Biochemist: The target is a lysozyme inhibitor LprI-like N-terminal domain-containing protein from Dyella halodurans: MQATAAPPTHDYANQYDNCLTNAGGINNGTVEACSSSVDAEVKREMNATYGRLHARLKAQSPGDADKLEDTQMAWLAYRNGQCSLATTYVGSPMHGYCPMMLNIQRLEDLREMAGQ

The starting nanobody, numbered sequentially like the target, is: QVQLVESGGGSVQAGGSLRLSCVASGDTSSIYAMGWFRQAPGKEREGVAALLRKSRATYYADSVKGRFTVSLDNAKNTVYLQMNSLKPEDTALYYCAADTRPGPMIYERGDMDYWGQGTQVTVSA

Predicted starting complex, target first:
Amino acid sequence: MQATAAPPTHDYANQYDNCLTNAGGINNGTVEACSSSVDAEVKREMNATYGRLHARLKAQSPGDADKLEDTQMAWLAYRNGQCSLATTYVGSPMHGYCPMMLNIQRLEDLREMAGQ
Amino acid sequence: QVQLVESGGGSVQAGGSLRLSCVASGDTSSIYAMGWFRQAPGKEREGVAALLRKSRATYYADSVKGRFTVSLDNAKNTVYLQMNSLKPEDTALYYCAADTRPGPMIYERGDMDYWGQGTQVTVSA
């Protein structure tokens, strides 16, 4: 296996802040670039964590695997609706920032369920 | 070992409708999720709609919500995309895709296990 232990969820928030500092501060361009970069890593880790959790649930309690599938689909709809509203009513930088933050929170929840 | 064949593409004026079909064959019992992706010239492929095979839960990209409907006919191993109120920006090559493994971001993935060859949709102003 090539993968090593993933950083804790709070490290992604620090990673984002460091990206902004290295890019010279907060503006629409740096927010978009840094949120996109961190979000790509968060999504990769979420994919791995969800896969492990789902496989375990399917083996031990298939009904709970089905419930995980349904809650994840509902969560995706929530994330996209919320972030669409935030982009409109808080500001355009929320287009990238909002999904990154919600993905970080969801990853933490999935890690907790997976015993990480 | 899953094959996907799309049909139903064509040219239509803005405001029109089209219905895409995707027939799955082979080891269709292994399919976890199916979805539709599209790619306009010079742009990255993007997720349009997705459906979980077992629960029938659906997801739609914001740009198509309320206009497009994904559905599944298990007896025919066929997933459909009903596209209403079409706009010129919907012009793209539309792909059917299927996964045999669960994932947290079905409609956003560009790495689905199986892909059709695509069917062209062209919407004129």
């Amino acid at each position: 296996m090539q993968a090593t232990a993933a950083p804790p969820t709070h490290d992604y928030a620090n990673q984002y802040d460091n990206c902004l500092t290295n890019a010279g501060g907060i503006n629409n361009g740096t927010v978009e670039a840094c949120s996109s970069s961190v979000d790509a890593e968060v999504k990769r880790e979420m994919n791995a964590t969800y896969g492990r959790l789902h496989a375990r649930l399917k083996a031990q309690s298939p009904g709970d695997a089905d419930k995980l599938e349904d809650t994840q689909m509902a969560w995706l709809a929530y994330r996209n609706g919320q972030c669409s509203l935030a982009t409109t009513y808080v500001g355009s930088p929320m287009h990238g920032y909002c999904p990154m933050m919600l993905n970080i929170q969801r990853l933490e929840d999935l890690r907790e369920m997976a015993g990480q | 070992q899953v094959q996907l064949v799309e049909s139903g593409g064509g040219s239509v004026q803005a405001g029109g409708s089209l219905r895409l079909s995707c027939v799955a064959s082979g080891d269709t019992s292994s399919i976890y999720a199916m979805g539709w992706f599209r790619q306009a010239p010079g742009k990255e492929r993007e997720g349009v709609a997705a459906l979980l095979r077992k629960s029938r839960a659906t997801y739609y990209a914001d740009s198509v919500k309320g206009r497009f409907t994904v559905s599944l006919d298990n007896a025919k191993n066929t997933v459909y995309l009903q596209m209403n109120s079409l706009k010129p920006e919907d012009t793209a090559l539309y792909y059917c895709a299927a996964d045999t493994r669960p994932g947290p971001m079905i409609y956003e993935r560009g790495d689905m296990d199986y892909w059709g060859q695509g069917t062209q949709v062209t919407v004129s102003a």

Structural biologist: All structures here are computed, not measured, as is every verdict on whether binding rises, falls or holds.

Biochemist: What does A57F/E108R do to the starting design?

Structural biologist: It brings a large predicted loss. The binder's Ala57, in CDR2, rests against target Met73, and its Glu108, in CDR3, forms salt bridges with target Lys43 and Arg79. The variant has no reliable pose. Phenylalanine may be too bulky, and arginine would face like charges, but either substitution could be responsible.

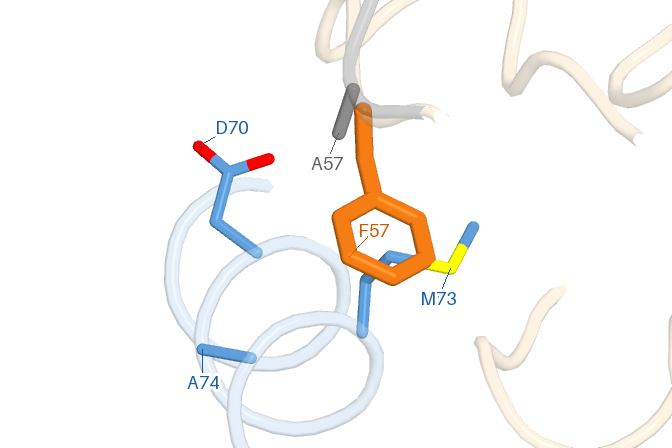
A57F laid onto the earlier pose near target Asp70, Met73 and Ala74, with old side chains gray, new ones orange and target residues blue. Dashes in these pictures mark polar contacts in a single prediction; the text follows the consensus of the predictions, so the two can differ.

Biochemist: What about Y107Q, in CDR3?

Structural biologist: That is expected to hurt. The binder's Tyr107 lies against target Leu76 and Asn80 and hydrogen-bonds to Arg79 and Asn80. With glutamine, the model cannot place the binder confidently. Glutamine can still form hydrogen bonds, so the ring's shape and reach may be what is missing.

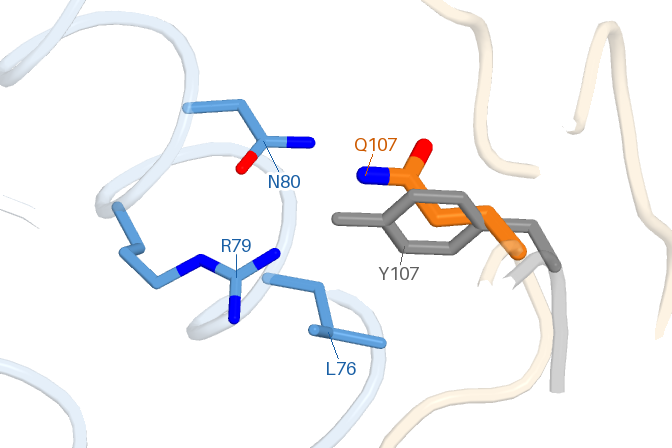
Y107Q beside target Leu76, Arg79 and Asn80.

Biochemist: And Y32H/L52R?

Structural biologist: The pair comes out far behind in the prediction. Binder Tyr32, in CDR1, and Leu52, in CDR2, both lean on target Glu69, and the leucine also meets Met73. No convincing complex emerges once they are replaced, so I cannot separate the effect of the smaller ring from that of the added charge.

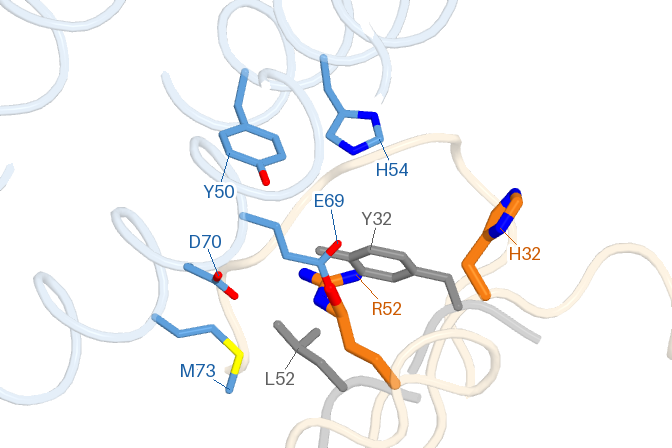
Y32H/L52R with target Tyr50, His54, Glu69, Asp70 and Met73.

Biochemist: How does I106P fare?

Structural biologist: It gives a predicted gain and becomes the reference. Ile106, in the binder's CDR3, only grazes target Met73, whereas proline sits against it. Binder Ser55 also moves its hydrogen bond from target Asp70 to Glu69. Proline restricts the backbone, so it may steady the loop while offering the methionine a compact nonpolar surface.

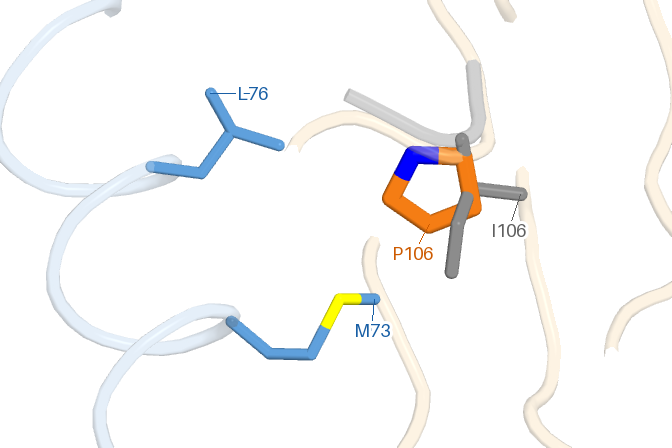
I106P next to target Met73 and Leu76.

Biochemist: In the same loop, what happens with G103L/P104R?

Structural biologist: That design is much less likely to bind, by the model. Binder Gly103 merely brushes target Asn47 and Tyr50, but Pro104 nestles among target Met46, Asn47, Tyr50 and Gln72, with a backbone hydrogen bond to Gln72. The variant's placement is uncertain. Either larger side chain might crowd this spot, and the pair also changes which backbone shapes the loop can adopt.

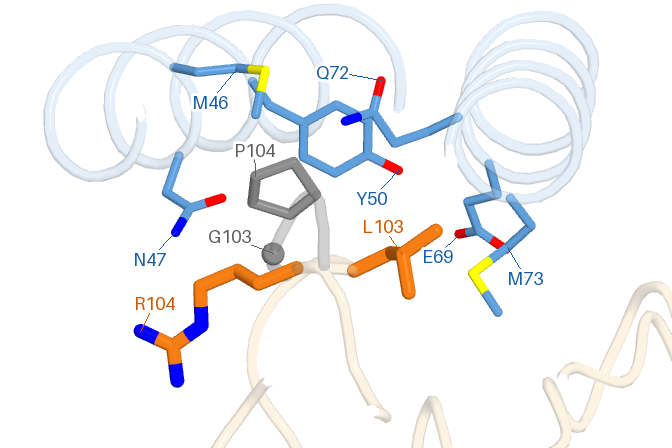
G103L/P104R among target Met46, Asn47, Tyr50 and Gln72.

Biochemist: What does L52R do on its own?

Structural biologist: It is predicted to be deleterious. In this reference, binder Leu52 contacts target Glu69. Arginine keeps that contact, reaches Met73 and adds a salt bridge to Glu69, but binder Ser55 loses its hydrogen bond to the same glutamate. The arginine may be competing with the serine, and an added salt bridge need not repay the cost of taking charged groups out of water.

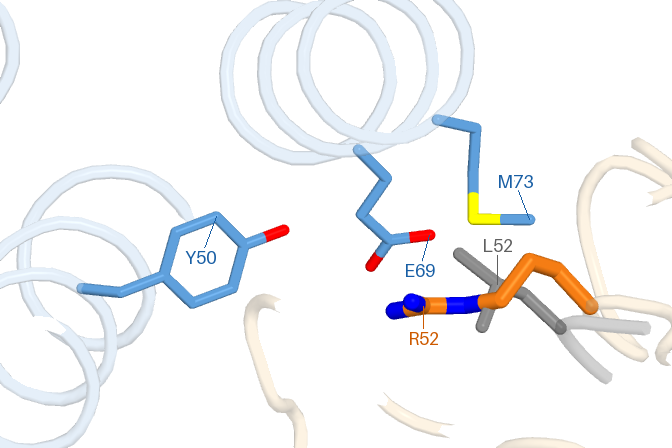
L52R with target Tyr50, Glu69 and Met73.

Biochemist: What about Y59F, in CDR2?

Structural biologist: The prediction is essentially neutral, and the reference keeps its tyrosine. Either ring at binder position 59 covers target Met73 and Leu76, but phenylalanine lacks the hydroxyl that hydrogen-bonds to target Asn80. The binder's Ser55 also lets go of target Glu69, and its Pro106 of Met73. Since the outcome hardly moves, the ring probably matters more than the hydroxyl.

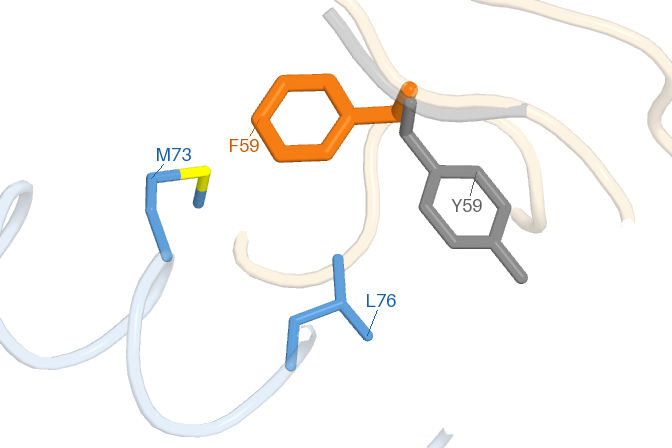
Y59F by target Met73 and Leu76, with the old binder laid onto the new pose.

Biochemist: And P106W?

Structural biologist: It is expected to hurt badly. Binder Pro106 fits against target Met73, and tryptophan leaves the model without a trustworthy pose. Isoleucine is accommodated here and proline does better, so I suspect the indole is too large, on top of any loss of backbone restraint.

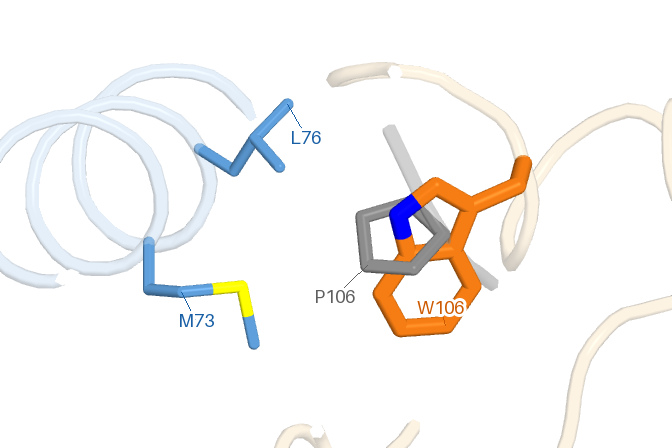
P106W near target Met73 and Leu76.

Biochemist: What is the outcome for its neighbor, with M105N?

Structural biologist: A large predicted loss. The binder's Met105 lies along target Lys43, Met46 and Leu76, while the asparagine variant finds no dependable binding position. Methionine's long, flexible side chain can mold itself to greasy surfaces, including the stem of a lysine. Asparagine is probably too short and polar to do that.

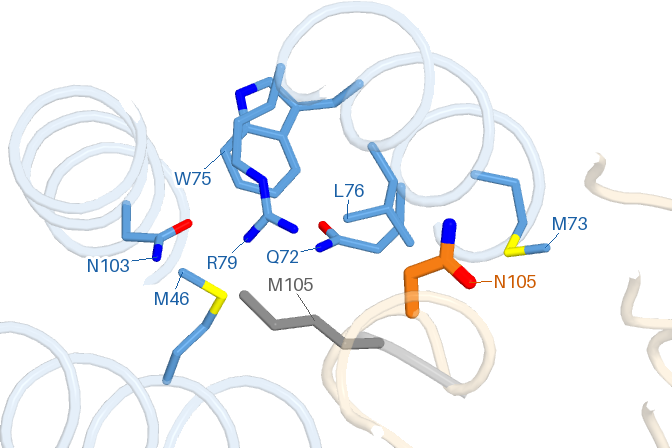
M105N laid onto the earlier pose, with target Met46, Trp75, Leu76 and Arg79.

Biochemist: How about P102R, also in CDR3?

Structural biologist: The model makes that far less likely to bind. Binder Pro102 rests on the ring of target His54, and with arginine the arrangement of the complex is unresolved. A long, charged side chain may be a poor replacement for that compact contact, or the loop may depend on proline for its shape.

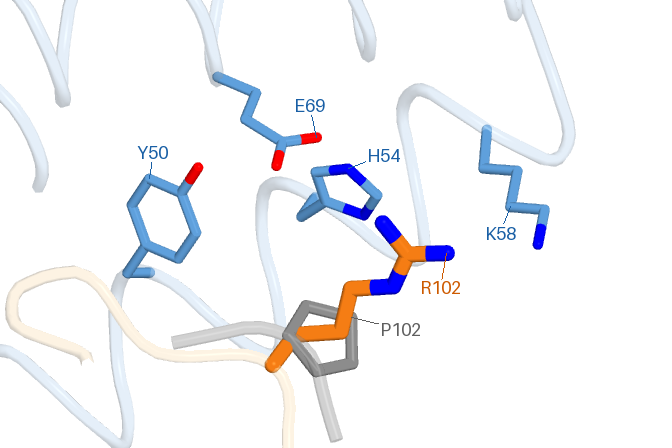
P102R with target Tyr50, His54, Lys58 and Glu69.

Biochemist: And P104W?

Structural biologist: It is predicted to be strongly deleterious, with no credible pose. Here binder Pro104 is the only residue replaced, so the result points to its place among target Met46, Asn47, Tyr50 and Gln72. Tryptophan is hydrophobic too, but likely cannot fit there while keeping the backbone hydrogen bond to Gln72.

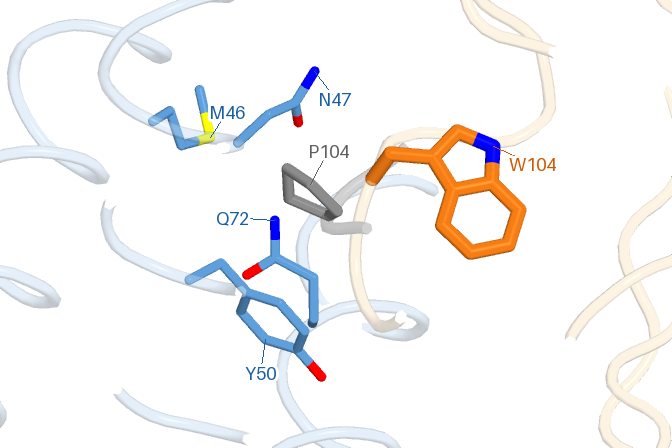
P104W among target Met46, Asn47, Tyr50 and Gln72.

Biochemist: Back in CDR2, what does K54S do?

Structural biologist: It comes out ahead in the prediction and is carried forward with I106P. Binder Lys54 forms a salt bridge with target Asp66 in the starting design, but in the Pro106 reference it only skims Asp66 and Pro62. Serine hydrogen-bonds to Asp66, and binder Ser55 gains a backbone hydrogen bond to target Glu69. The shorter side chain may let the loop settle closer.

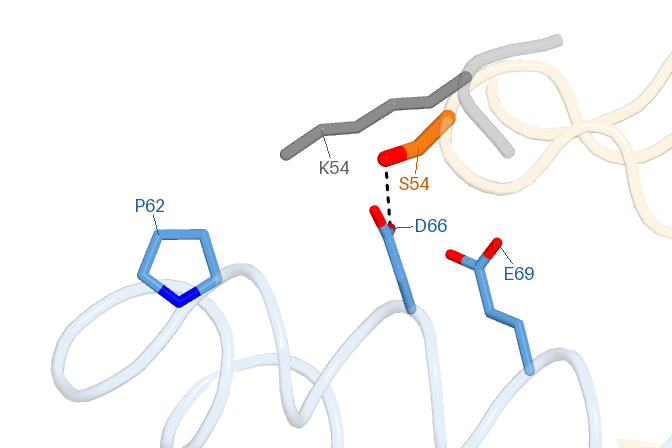
K54S beside target Pro62, Asp66 and Glu69.

Biochemist: What about S55L, next door?

Structural biologist: That gives a predicted loss. Binder Ser55 sits against target Asp66 and Glu69, hydrogen-bonding to Glu69 through both side chain and backbone, whereas leucine makes no lasting contact. Its neighbors rearrange. Binder Arg56 meets target Asp66 and forms a salt bridge with Asp70, binder Tyr32 trades target Tyr50 and His54 for a hydrogen bond to Glu69, and binder Leu52 leaves target Met73. This acidic patch seems to suit a small polar residue better.

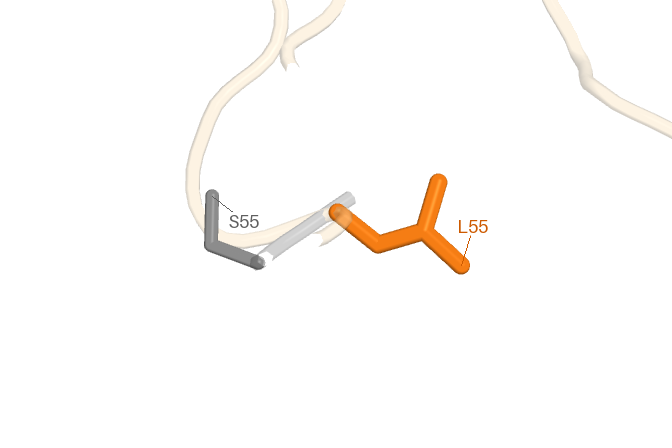
S55L with the old binder laid onto the new pose and no target residue close enough to draw.

Biochemist: How does D99I/G103S, in CDR3, compare with the reference?

Structural biologist: It is predicted to be beneficial, and both substitutions join the reference. Binder position 99 has no persistent target contact either way, and Ser103, like the glycine, only brushes target Asn47 and Tyr50. Elsewhere, binder Tyr59 gains contact with target Met73, and binder Pro102 with target Tyr50. A change in loop shape is plausible, but the substituted residues' own contacts do not explain the result, and neither can be credited alone.

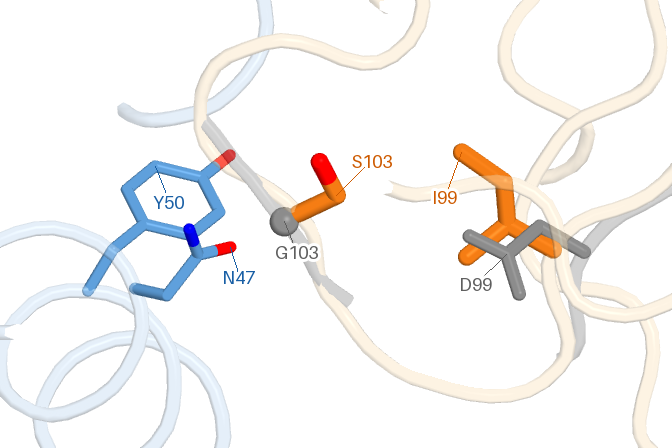
D99I/G103S with target Asn47 and Tyr50.

Biochemist: And D111E, farther along that loop?

Structural biologist: It is expected to help, and this design becomes the reference. Binder Asp111 hardly reaches target Asn47, while glutamate hydrogen-bonds to it. The charge is unchanged, so the extra methylene probably supplies the needed reach. The predicted gain comes even though binder Met105 loses contact with target Met46 and Trp75.

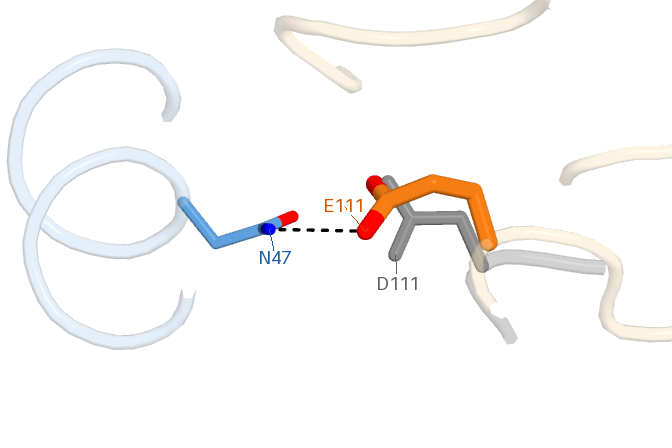
D111E beside target Asn47.

Biochemist: What happens with S54K/P102F?

Structural biologist: That pair falls far behind in the prediction. Binder Lys54 replaces serine's hydrogen bond to target Asp66 with a salt bridge, but binder Ser55 loses its contacts with target Asp66 and Glu69, including the backbone hydrogen bond. Binder Phe102 keeps target His54 and reaches Lys58, but gives up the contact proline makes with Tyr50. The earlier K54S and P102R results make both positions suspects, without telling us their shares.

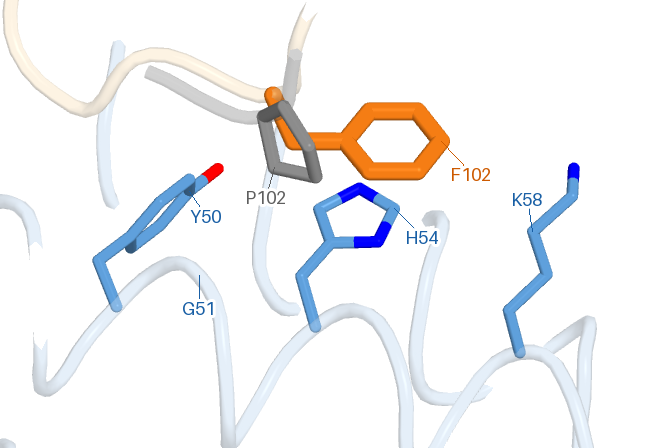
P102F with target Tyr50, Gly51, His54 and Lys58.

Biochemist: What about E111H?

Structural biologist: It is less likely to bind, by the model. The hydrogen bond from binder Glu111 to target Asn47 gives way to a glancing contact, although binder Met105 regains target Met46. Histidine, like aspartate, appears unable to place a polar group where glutamate does.

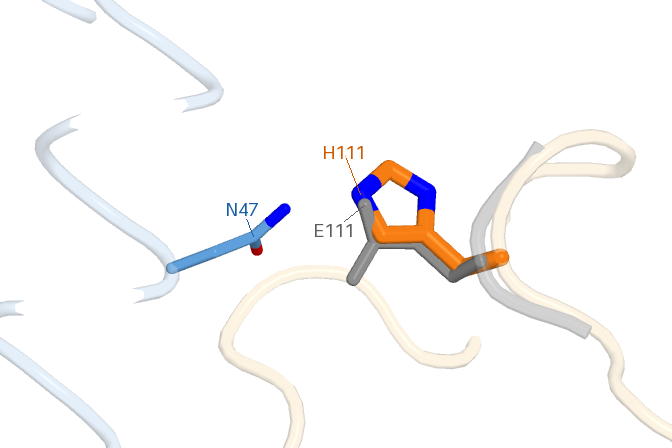
E111H beside target Asn47.

Biochemist: And L52N?

Structural biologist: That is expected to hurt. Binder Leu52 now touches both target Glu69 and Met73, and asparagine keeps only Glu69, while binder Ala57 picks up target Asp70. With arginine also behind in the prediction, I infer that this position prefers a medium-sized nonpolar side chain, despite the nearby acid.

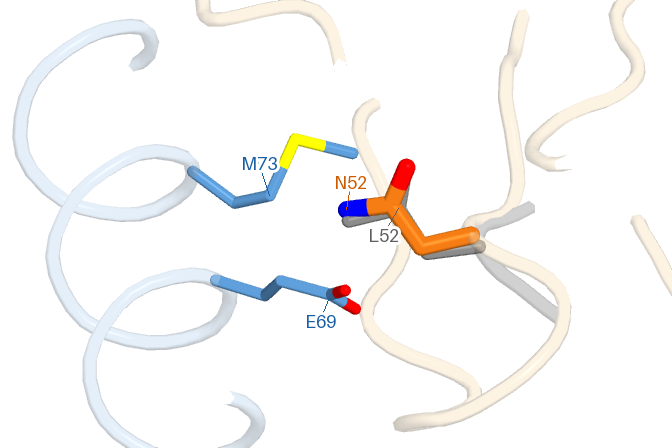
L52N with target Glu69 and Met73.

Biochemist: Which design is best overall?

Structural biologist: The one carrying K54S/D99I/G103S/I106P/D111E. It shows a large predicted gain over the start and has a confidently modelled interface. Its sequence is: QVQLVESGGGSVQAGGSLRLSCVASGDTSSIYAMGWFRQAPGKEREGVAALLRSSRATYYADSVKGRFTVSLDNAKNTVYLQMNSLKPEDTALYYCAAITRPSPMPYERGEMDYWGQGTQVTVSA

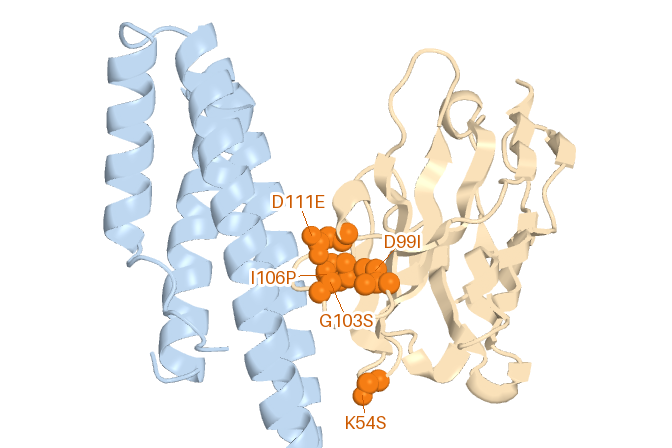
The whole final complex, with the target pale blue, the binder pale orange and side chains that differ from the start as orange spheres.

Biochemist: So what does this target want from a binder?

Structural biologist: The predictions favor compact nonpolar side chains against its helices. In CDR3, that means Pro102 on target Tyr50 and His54, Pro104 among target Met46, Asn47, Tyr50 and Gln72, and Pro106 on target Met73, with the longer Met105 along target Lys43. In CDR2, Leu52 and an aromatic ring at 59 also cover target Met73, and that ring's hydroxyl appears optional. Tyr107 is preferred to glutamine, although it makes no clear contact in the final model.

Around those contacts, the predictions favor polar groups of the right length: binder Ser54 and Ser55 for target Asp66 and Glu69, and binder Glu111 for target Asn47. Binder Glu108 keeps its salt bridges to target Lys43 and Arg79, though its contribution is never isolated. Neither are those of binder Tyr32, Ala57, Ile99 and Ser103.

The predictions argue against tryptophan at binder positions 104 and 106, arginine at 102, asparagine at 52 or 105, and leucine at 55. They also discourage putting long, positive side chains at 52 or 54 just because target acids are nearby, since the designs that gain those salt bridges lose hydrogen bonding at Ser55 and come out behind.